Engineer: The target is a 14.7 kDa ribonuclease H-like protein from Jeotgalibaca, possibly one domain of it: MIRVFIDGAANPKKQQSGIGAVLIDNGQQLQLSKSLTDYYDNHETELIALQYVLDYLLESNKQDELIFCHSDSKMLVDAVNKRYSRKENHMKHLNLILTSLKKFSQFYLKWVPERDNRGADQLARVALNK

The starting antibody Fv, with heavy (HC) and light (LC) chains each numbered sequentially, is: VH: EVQLVQSGPELKKPGASVKVSCKASGYKFKKSYLNWVRQAPGQGLEWMGWINVGKGKPTYADDFKGRFVFSLDTSVSTAYLQISSLKAEDTAVYYCERLHKNNNWGQGTLVTVSS VL: DIQVTQSPSSLSASVGDRVTITCITSTDPLAFWNWYQQKPGKVPKLLISGDTNLLPGVPSRFSGSGSGTDFTLTISSLQPEDVATYYCLQLDVDTFTFGQGTKVEIK

Backbone model:
């Protein structure tokens, strides 16, 4: 069983984007922080953050674990649960996410307020300044 | 088609042991967790715990630590629940359930513990 | 100890009525919730996974909602085939916990 927190960050003025995640597996914490090569807006960075974590979990052979994932993005949680986003560039990222999710046995995604997502938010902001 | 087929009903005396089987078919057995769920007659559902089939690792609910043992035989895609030192209060239907997005239940196994 | 309180324990309603079943927990706002239906003499059936996700083949009159420690199953228009006992299940990192069940009957 693995608990996951994800967040994205964007700075439009500096054309910088980043993602952050905290993974908790058997009381052990893993912190992920990645600066994105291209600029993506706040909503796109949330989608990319989820995809990054799914890729990490697949590469680590964790797809058969019970995964509890949390995000402070209502757009992300709604899009994944409905399997649809109206915006074409969001739908492009979402399609990759949905394809990856087919490989998972038990994946749960739930919204949390920002105050409960501080670790992932900080990691995403750190990635912006790299 | 995914199926979980459990062993037949058991009638036991207090102090005996029982082993309930749950045979899986129609999916990759090592790709999910299996829950064990108890329902005493006229009562609600109780989560007993799960087994991570891929790792062979059981996790027990607090009330089921001790006399209850989850095990596997992956060569025949079968999970087992063993109950030792049976008590009258162990009389219940025992279900195996696949913890997966395409949830599936076994048909249940009635265990009756009576003098 | 995680405590899950399901209410009501039973209810009787007419065909077409809106029915609401609530589960309240004393802990962890990060938990997820499943809802199960068990018809008399049948095995339980998963209706709703992960708070709000209807399983395939579940009628759209069923919905799950809630936040924090308060979670609700709603049947928007009760039908005769909905006579069953309903259970919530709290899914937490270390343990799962069933509610006590709600028996739903038709008047």
């Amino acid at each position: 069983m693995i608990r996951v927190f994800i967040d994205g960050a964007a700075n439009p003025k500096k054309q910088q984007s980043g993602i952050g995640a905290v993974l908790i597996d058997n009381g052990q914490q893993l912190q992920l922080s990645k600066s994105l090569t291209d600029y993506y807006d706040n909503h796109e960075t949330e989608l990319i953050a989820l995809q990054y974590v799914l890729d990490y979990l697949l590469e680590s052979n964790k797809q058969d674990e019970l995964i509890f994932c949390h995000s402070d993005s209502k757009m992300l949680v709604d899009a994944v649960n409905k399997r649809y986003s109206r915006k074409e560039n969001h739908m492009k990222h979402l399609n990759l996410i949905l394809t990856s999710l087919k490989k998972f046995s038990q994946f749960y995604l739930k919204w949390v307020p920002e105050r409960d997502n501080r670790g992932a938010d900080q990691l995403a902001r750190v990635a912006l300044n790299k | 088609e995914v199926q979980l087929v459990q062993s037949g009903p058991e009638l036991k005396k207090p102090g005996a042991s029982v082993k309930v089987s749950c045979k899986a078919s129609g999916y990759k057995f090592k790709k999910s967790y299996l829950n064990w769920v108890r329902q005493a007659p006229g009562q609600g559902l109780e989560w007993m715990g799960w087994i991570n089939v891929g790792k062979g690792k059981p996790t027990y609910a607090d009330d089921f630590k001790g006399r209850f043992v989850f095990s596997l035989d992956t060569s025949v895609s079968t999970a087992y629940l063993q109950i030792s030192s049976l008590k009258a209060e162990d009389t219940a239907v025992y279900y195996c359930e696949r913890l997966h997005k395409n949830n599936n239940w076994g048909q249940g196994t009635l265990v009756t513990v009576s003098s | 100890d995680i405590q899950v309180t399901q209410s009501p324990s039973s209810l009787s309603a007419s065909v077409g009525d809106r029915v609401t079943i609530t589960c309240i927990t004393s802990t962890d706002p990060l938990a997820f919730w499943n809802w199960y239906q068990q018809k008399p003499g049948k095995v339980p059936k998963l209706l709703i996974s992960g708070d709000t996700n209807l399983l395939p083949g579940v009628p759209s009159r069923f919905s799950g909602s809630g936040s924090g420690t308060d979670f609700t199953l709603t049947i928007s228009s009760l039908q005769p085939e909905d006579v069953a006992t309903y259970y919530c299940l709290q899914l937490d990192v270390d343990t799962f916990t069933f509610g006590q069940g709600t028996k739903v009957e038709i008047k």

Where does it sit?

Analyst: It covers target strands bearing Arg3, Phe68, Tyr108 and Lys110, and loops around Met1, Glu65 and Ser105. Residues without HC or LC are the target's. All structures and outcomes here are computed, with no experiment to confirm them.

Engineer: What do LC Ala31 to Trp and LC Val93 to Trp do?

Analyst: Predicted binding is weaker. Both rings pack against Arg3, and LC Trp93 also reaches Ile24, but LC Asp92 loses its salt bridge to Arg3. The added bulk may crowd that charge pair.

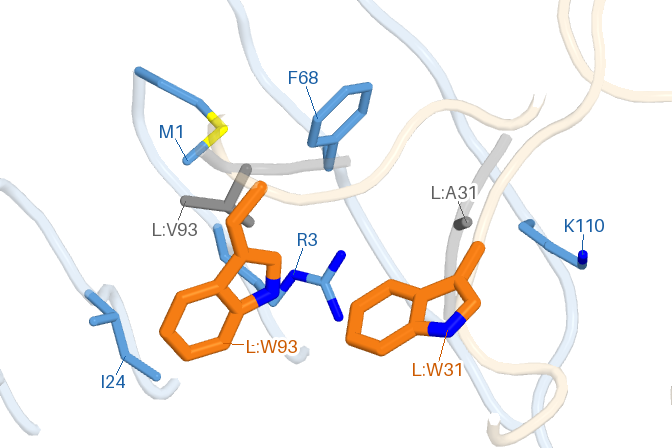
LC Val93 to Trp and LC Ala31 to Trp near Met1, Arg3 and Lys110, with old side chains gray, new ones orange and target residues blue. Throughout, dashed lines are the polar contacts of just the one model drawn; some don't hold up in repeat predictions, and the text doesn't count them.

Engineer: And HC Lys55 to Asn with LC Leu91 to Lys?

Analyst: That design is inferior by the score. HC Asn55 escapes the like charge of Lys62 but gives up a salt bridge to Glu65. LC Lys91 hydrogen-bonds to Tyr108, yet puts a charge against Phe68, where leucine probably fits better.

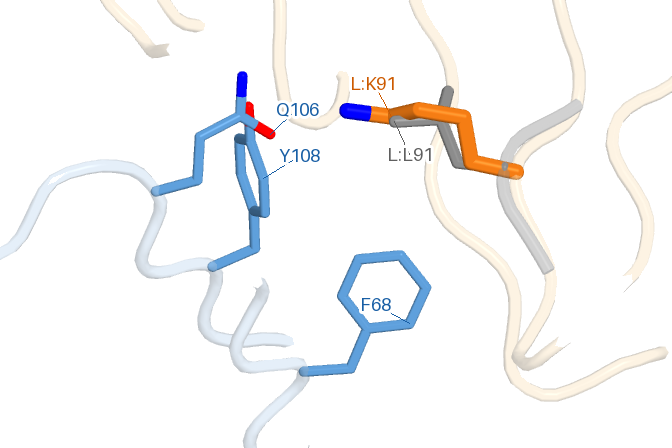
LC Leu91 to Lys beside Phe68 and Tyr108.

Engineer: How about HC Leu99 to His and LC Asn53 to Ile?

Analyst: Predicted binding is stronger, and this becomes the working design. In CDR-H3, HC His99 trades packing on Gln106 for packing on Leu66 and a hydrogen bond to Tyr108. LC Ile53 rests against Asn81, which the asparagine only grazes. Either edit could be responsible.

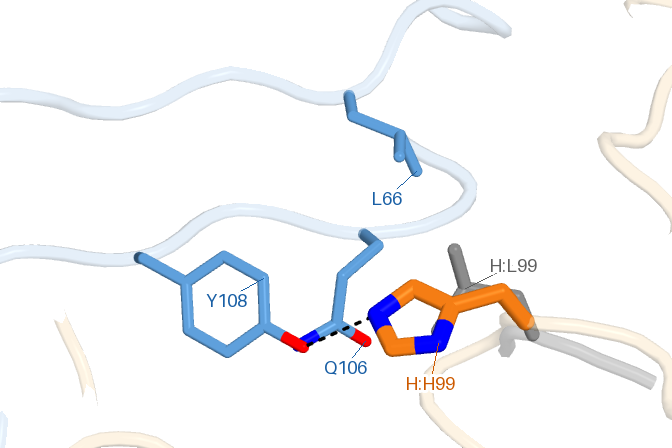
HC Leu99 to His among Leu66, Gln106 and Tyr108.

Engineer: What about LC Gly50 to Leu and LC Val93 to Thr?

Analyst: The pair is predicted to be severely damaging, leaving no reliable pose to read. LC Gly50 lies by Tyr108, perhaps without room for leucine, while threonine adds polarity where LC Val93 meets Met1, Arg3 and Phe68.

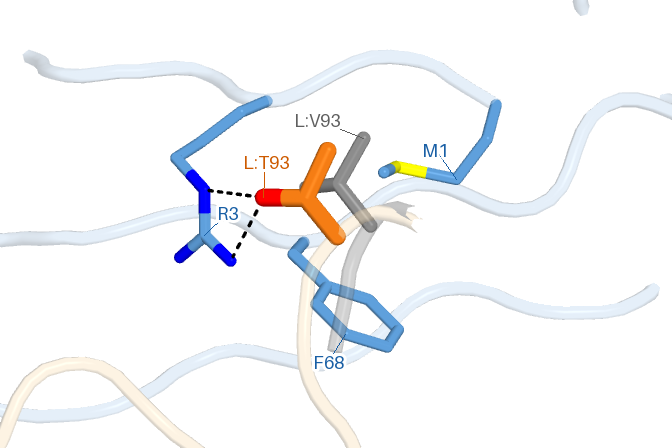
LC Val93 to Thr near Met1, Arg3 and Phe68.

Engineer: Suppose we take HC Asn103 to Ser and LC Ile53 to Asn?

Analyst: Predicted binding is weaker. Packing on Asn81 fades, and the HC Lys31 backbone loses a hydrogen bond to Ser105. HC position 103 makes no lasting contact either way, so any effect there is presumably indirect.

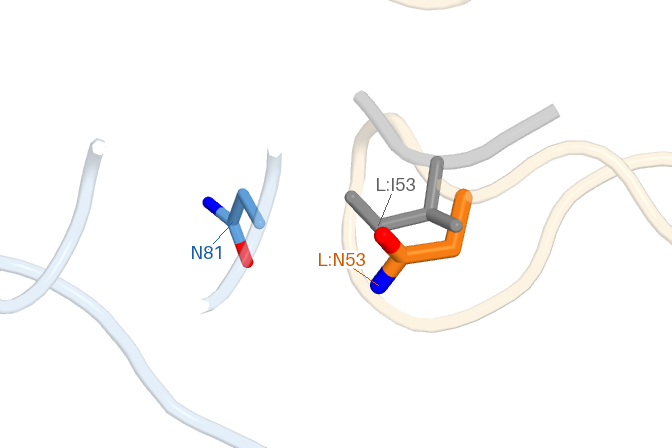
LC Ile53 to Asn beside Asn81.

Engineer: How do HC His100 to Phe and LC Leu91 to Pro fare?

Analyst: They are far inferior by the score, and the complex cannot be modelled confidently. In the working design, HC His100 lies against Ser105, and LC Leu91 against Phe68 and Tyr108. Proline might shorten that reach and distort CDR-L3, though the phenylalanine could also contribute.

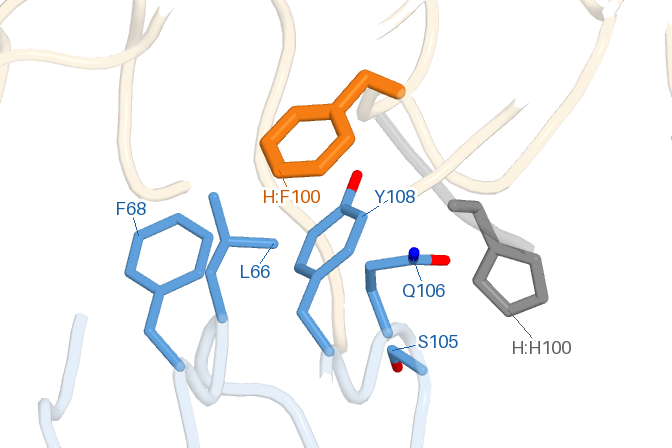
HC His100 to Phe, laid onto the earlier design's pose, near Ser105 and Gln106.

Engineer: And HC Asn52 to Phe with HC Asn102 to Glu?

Analyst: These are predicted to be advantageous, and both join the working design. Where the asparagine only brushes Glu65, HC Phe52 packs against Asp64 and Glu65, plausibly covering their nonpolar stems. HC Tyr33 also gains packing on Met1. HC Glu102 has no steady partner, so its share is unknown.

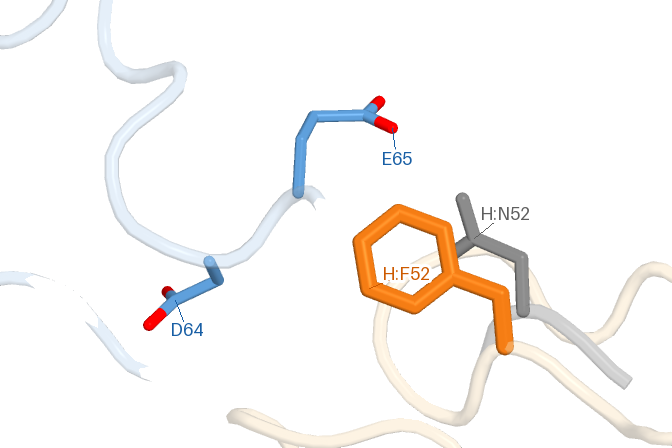
HC Asn52 to Phe beside Asp64 and Glu65.

Engineer: What comes of HC Val53 to Pro and LC Leu55 to Gln?

Analyst: The design is superior by the score, so both carry forward. Neither position holds a target contact, before or after. Elsewhere, LC Phe96 gains packing on Phe68 while LC Leu30 loses it on Arg3. Proline may stiffen CDR-H2, but the contacts do not explain the gain.

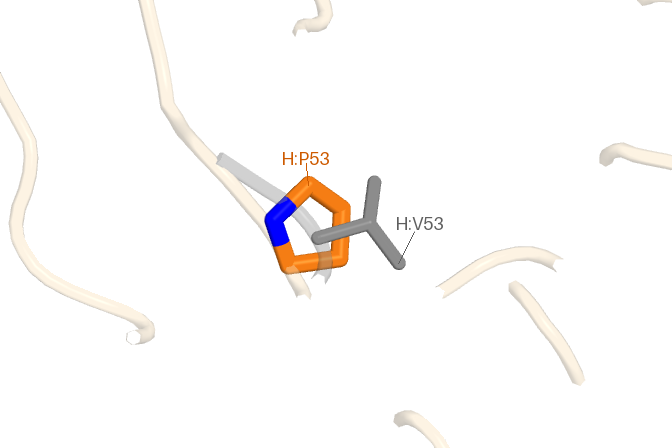
HC Val53 to Pro, with no target residue close enough to draw.

Engineer: How about LC Ser49 to Asp and LC Gly50 to Ile?

Analyst: Predicted binding is much weaker. LC Ile50 now packs on Tyr108, which LC Asp49 only skims, but HC Lys101 loses hydrogen bonds to the Leu101 and Lys102 backbone. Bulk or charge here may push the binder out of position.

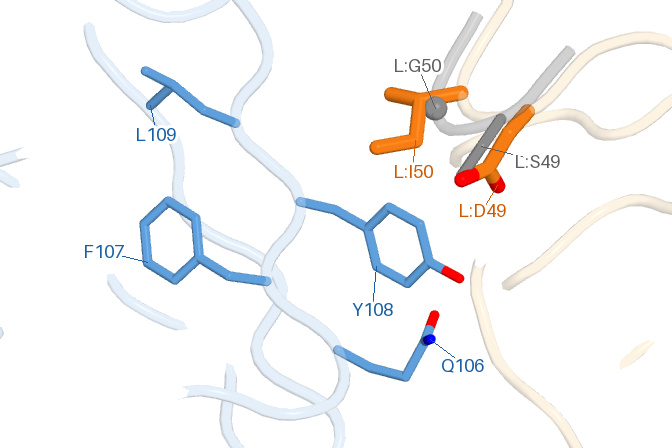
LC Gly50 to Ile and LC Ser49 to Asp near Gln106 and Tyr108.

Engineer: And HC Lys30 to Thr with LC Ile53 to Asn?

Analyst: They are predicted to be tolerated, with no clear change, and the working design stays. HC position 30 has no steady contact in either form. Packing on Asn81 fades again, so that contact looks dispensable, at least in this combination.

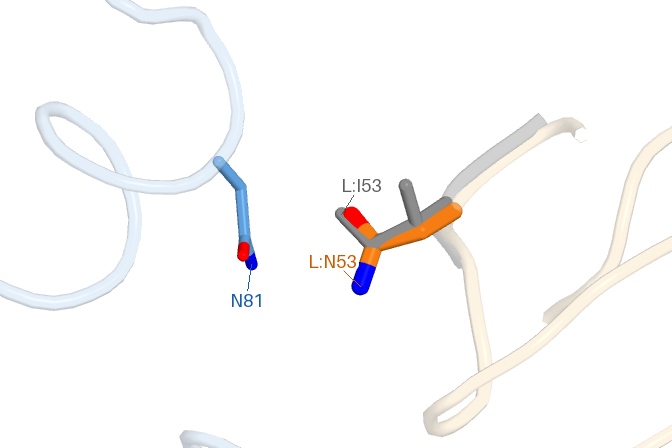
LC Ile53 to Asn next to Asn81.

Engineer: What about HC His99 to Leu and HC Glu102 to Asp?

Analyst: This design is greatly inferior by the score. HC Leu99 packs on Leu66 and Gln106 but cannot hydrogen-bond to Tyr108, and HC Lys101 lets go of the Leu101 backbone. HC Asp102, like the glutamate, has no steady partner. Either edit may reshape CDR-H3.

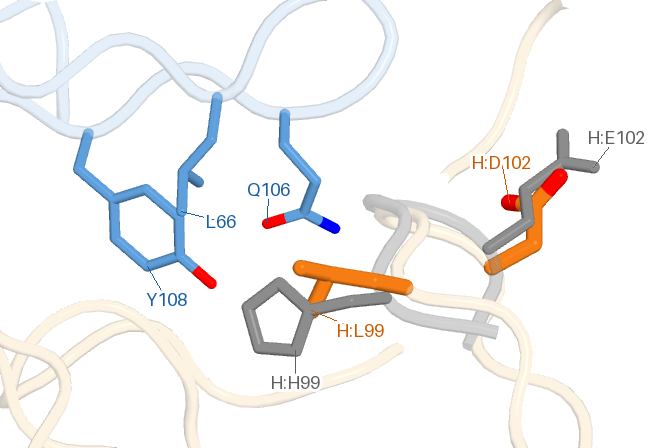
HC His99 to Leu and HC Glu102 to Asp, with Leu66, Gln106 and Tyr108.

Engineer: Suppose we take HC Lys101 to Arg and LC Pro29 to Gly?

Analyst: Predicted binding is about unchanged, and neither is kept. HC Arg101 loses the bond to Leu101 but still reaches the backbone of Lys102 and Phe104. Either long, positive side chain seems suited to these carbonyls at a helix end. LC position 29 stays at the fringe of Lys110.

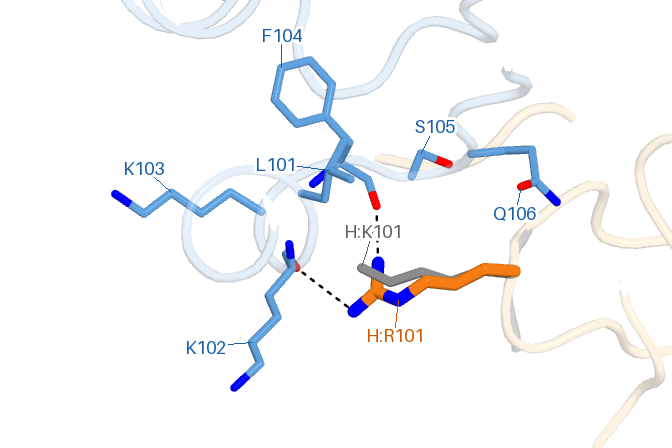
HC Lys101 to Arg by Leu101, Lys102, Phe104 and Ser105.

Engineer: And HC Lys101 to Asn with LC Ser49 to Phe?

Analyst: Together they are predicted to be highly damaging. HC Asn101 loses the lysine's hydrogen bonds, probably being too short to reach the helix end. LC Phe49 packs on Tyr108, but LC Val93 and LC Phe96 slip off Phe68.

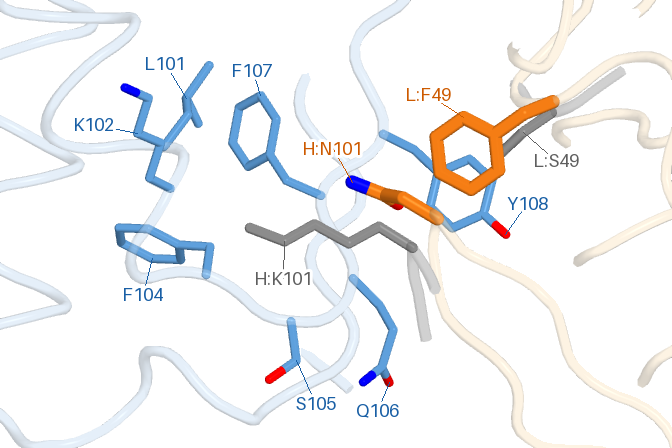
HC Lys101 to Asn and LC Ser49 to Phe, with Lys102, Phe104, Ser105 and Tyr108.

Engineer: What do HC Tyr33 to Ser and LC Asp94 to Glu do?

Analyst: Predicted binding is far weaker. In CDR-H1, HC Tyr33 packs against Met1, Glu65 and Leu66, and hydrogen-bonds to Glu65 and the Met1 backbone. Serine keeps none of this, the likely cause, since either acid at LC position 94 hardly meets Met1.

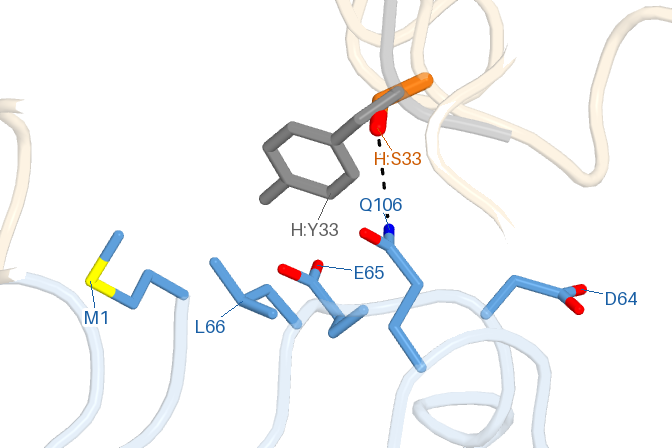
HC Tyr33 to Ser near Met1, Glu65 and Leu66.

Engineer: How about HC Trp50 to Leu and HC His99 to Met?

Analyst: The design is about level by the score and is not adopted. HC Leu50 still packs on Met1. HC Met99 keeps Leu66 without the hydrogen bond to Tyr108, suggesting that bond is not essential.

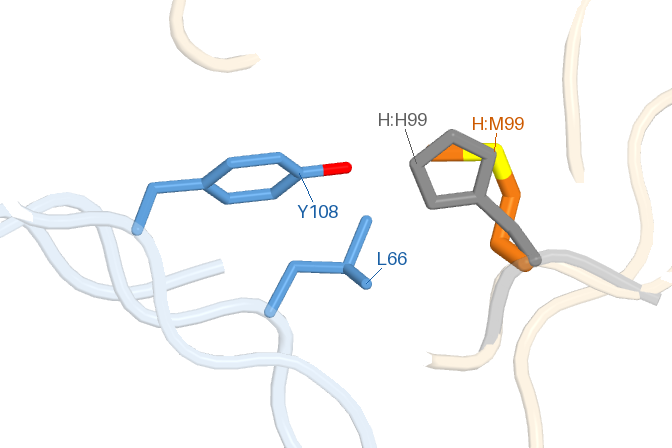
HC His99 to Met between Leu66 and Tyr108.

Engineer: Which design is best overall?

Analyst: The working design, with much stronger predicted binding than the start and a confidently modelled interface. It carries HC Phe52, Pro53, His99 and Glu102, and LC Ile53 and Gln55.

Its sequence is: VH: EVQLVQSGPELKKPGASVKVSCKASGYKFKKSYLNWVRQAPGQGLEWMGWIFPGKGKPTYADDFKGRFVFSLDTSVSTAYLQISSLKAEDTAVYYCERHHKENNWGQGTLVTVSS VL: DIQVTQSPSSLSASVGDRVTITCITSTDPLAFWNWYQQKPGKVPKLLISGDTILQPGVPSRFSGSGSGTDFTLTISSLQPEDVATYYCLQLDVDTFTFGQGTKVEIK

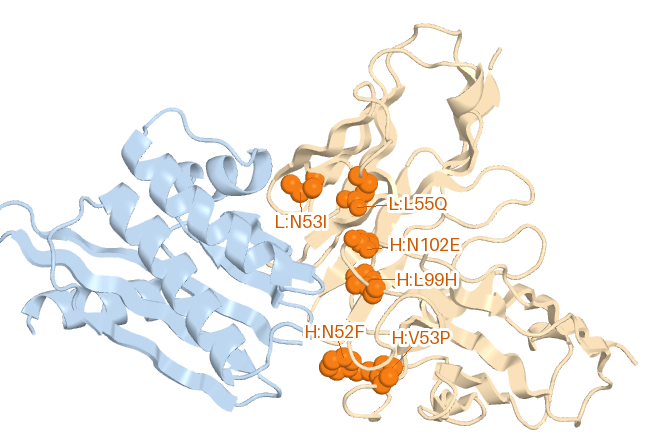
The final complex, with the target pale blue, the binder pale orange and side chains differing from the start as orange spheres.

Engineer: What does this target want from a binder?

Analyst: With the caution that every edit comes paired, the predictions favor tyrosine at HC 33 for Met1 and Glu65, an aromatic ring at HC 52 by Asp64, histidine or methionine at HC 99 against Leu66, and lysine or arginine at HC 101 for the helix end. The best design also covers Phe68 and Tyr108 with nonpolar LC Phe32 and LC Leu91. Its salt bridges join HC Lys31 to Asp64, HC Lys55 to Glu65, LC Asp51 to Lys110 and LC Asp92 to Arg3.

The predictions disfavor larger residues at LC 49 and 50, tryptophans crowding Arg3, lysine or proline at LC 91, and short side chains at HC 33 and 101.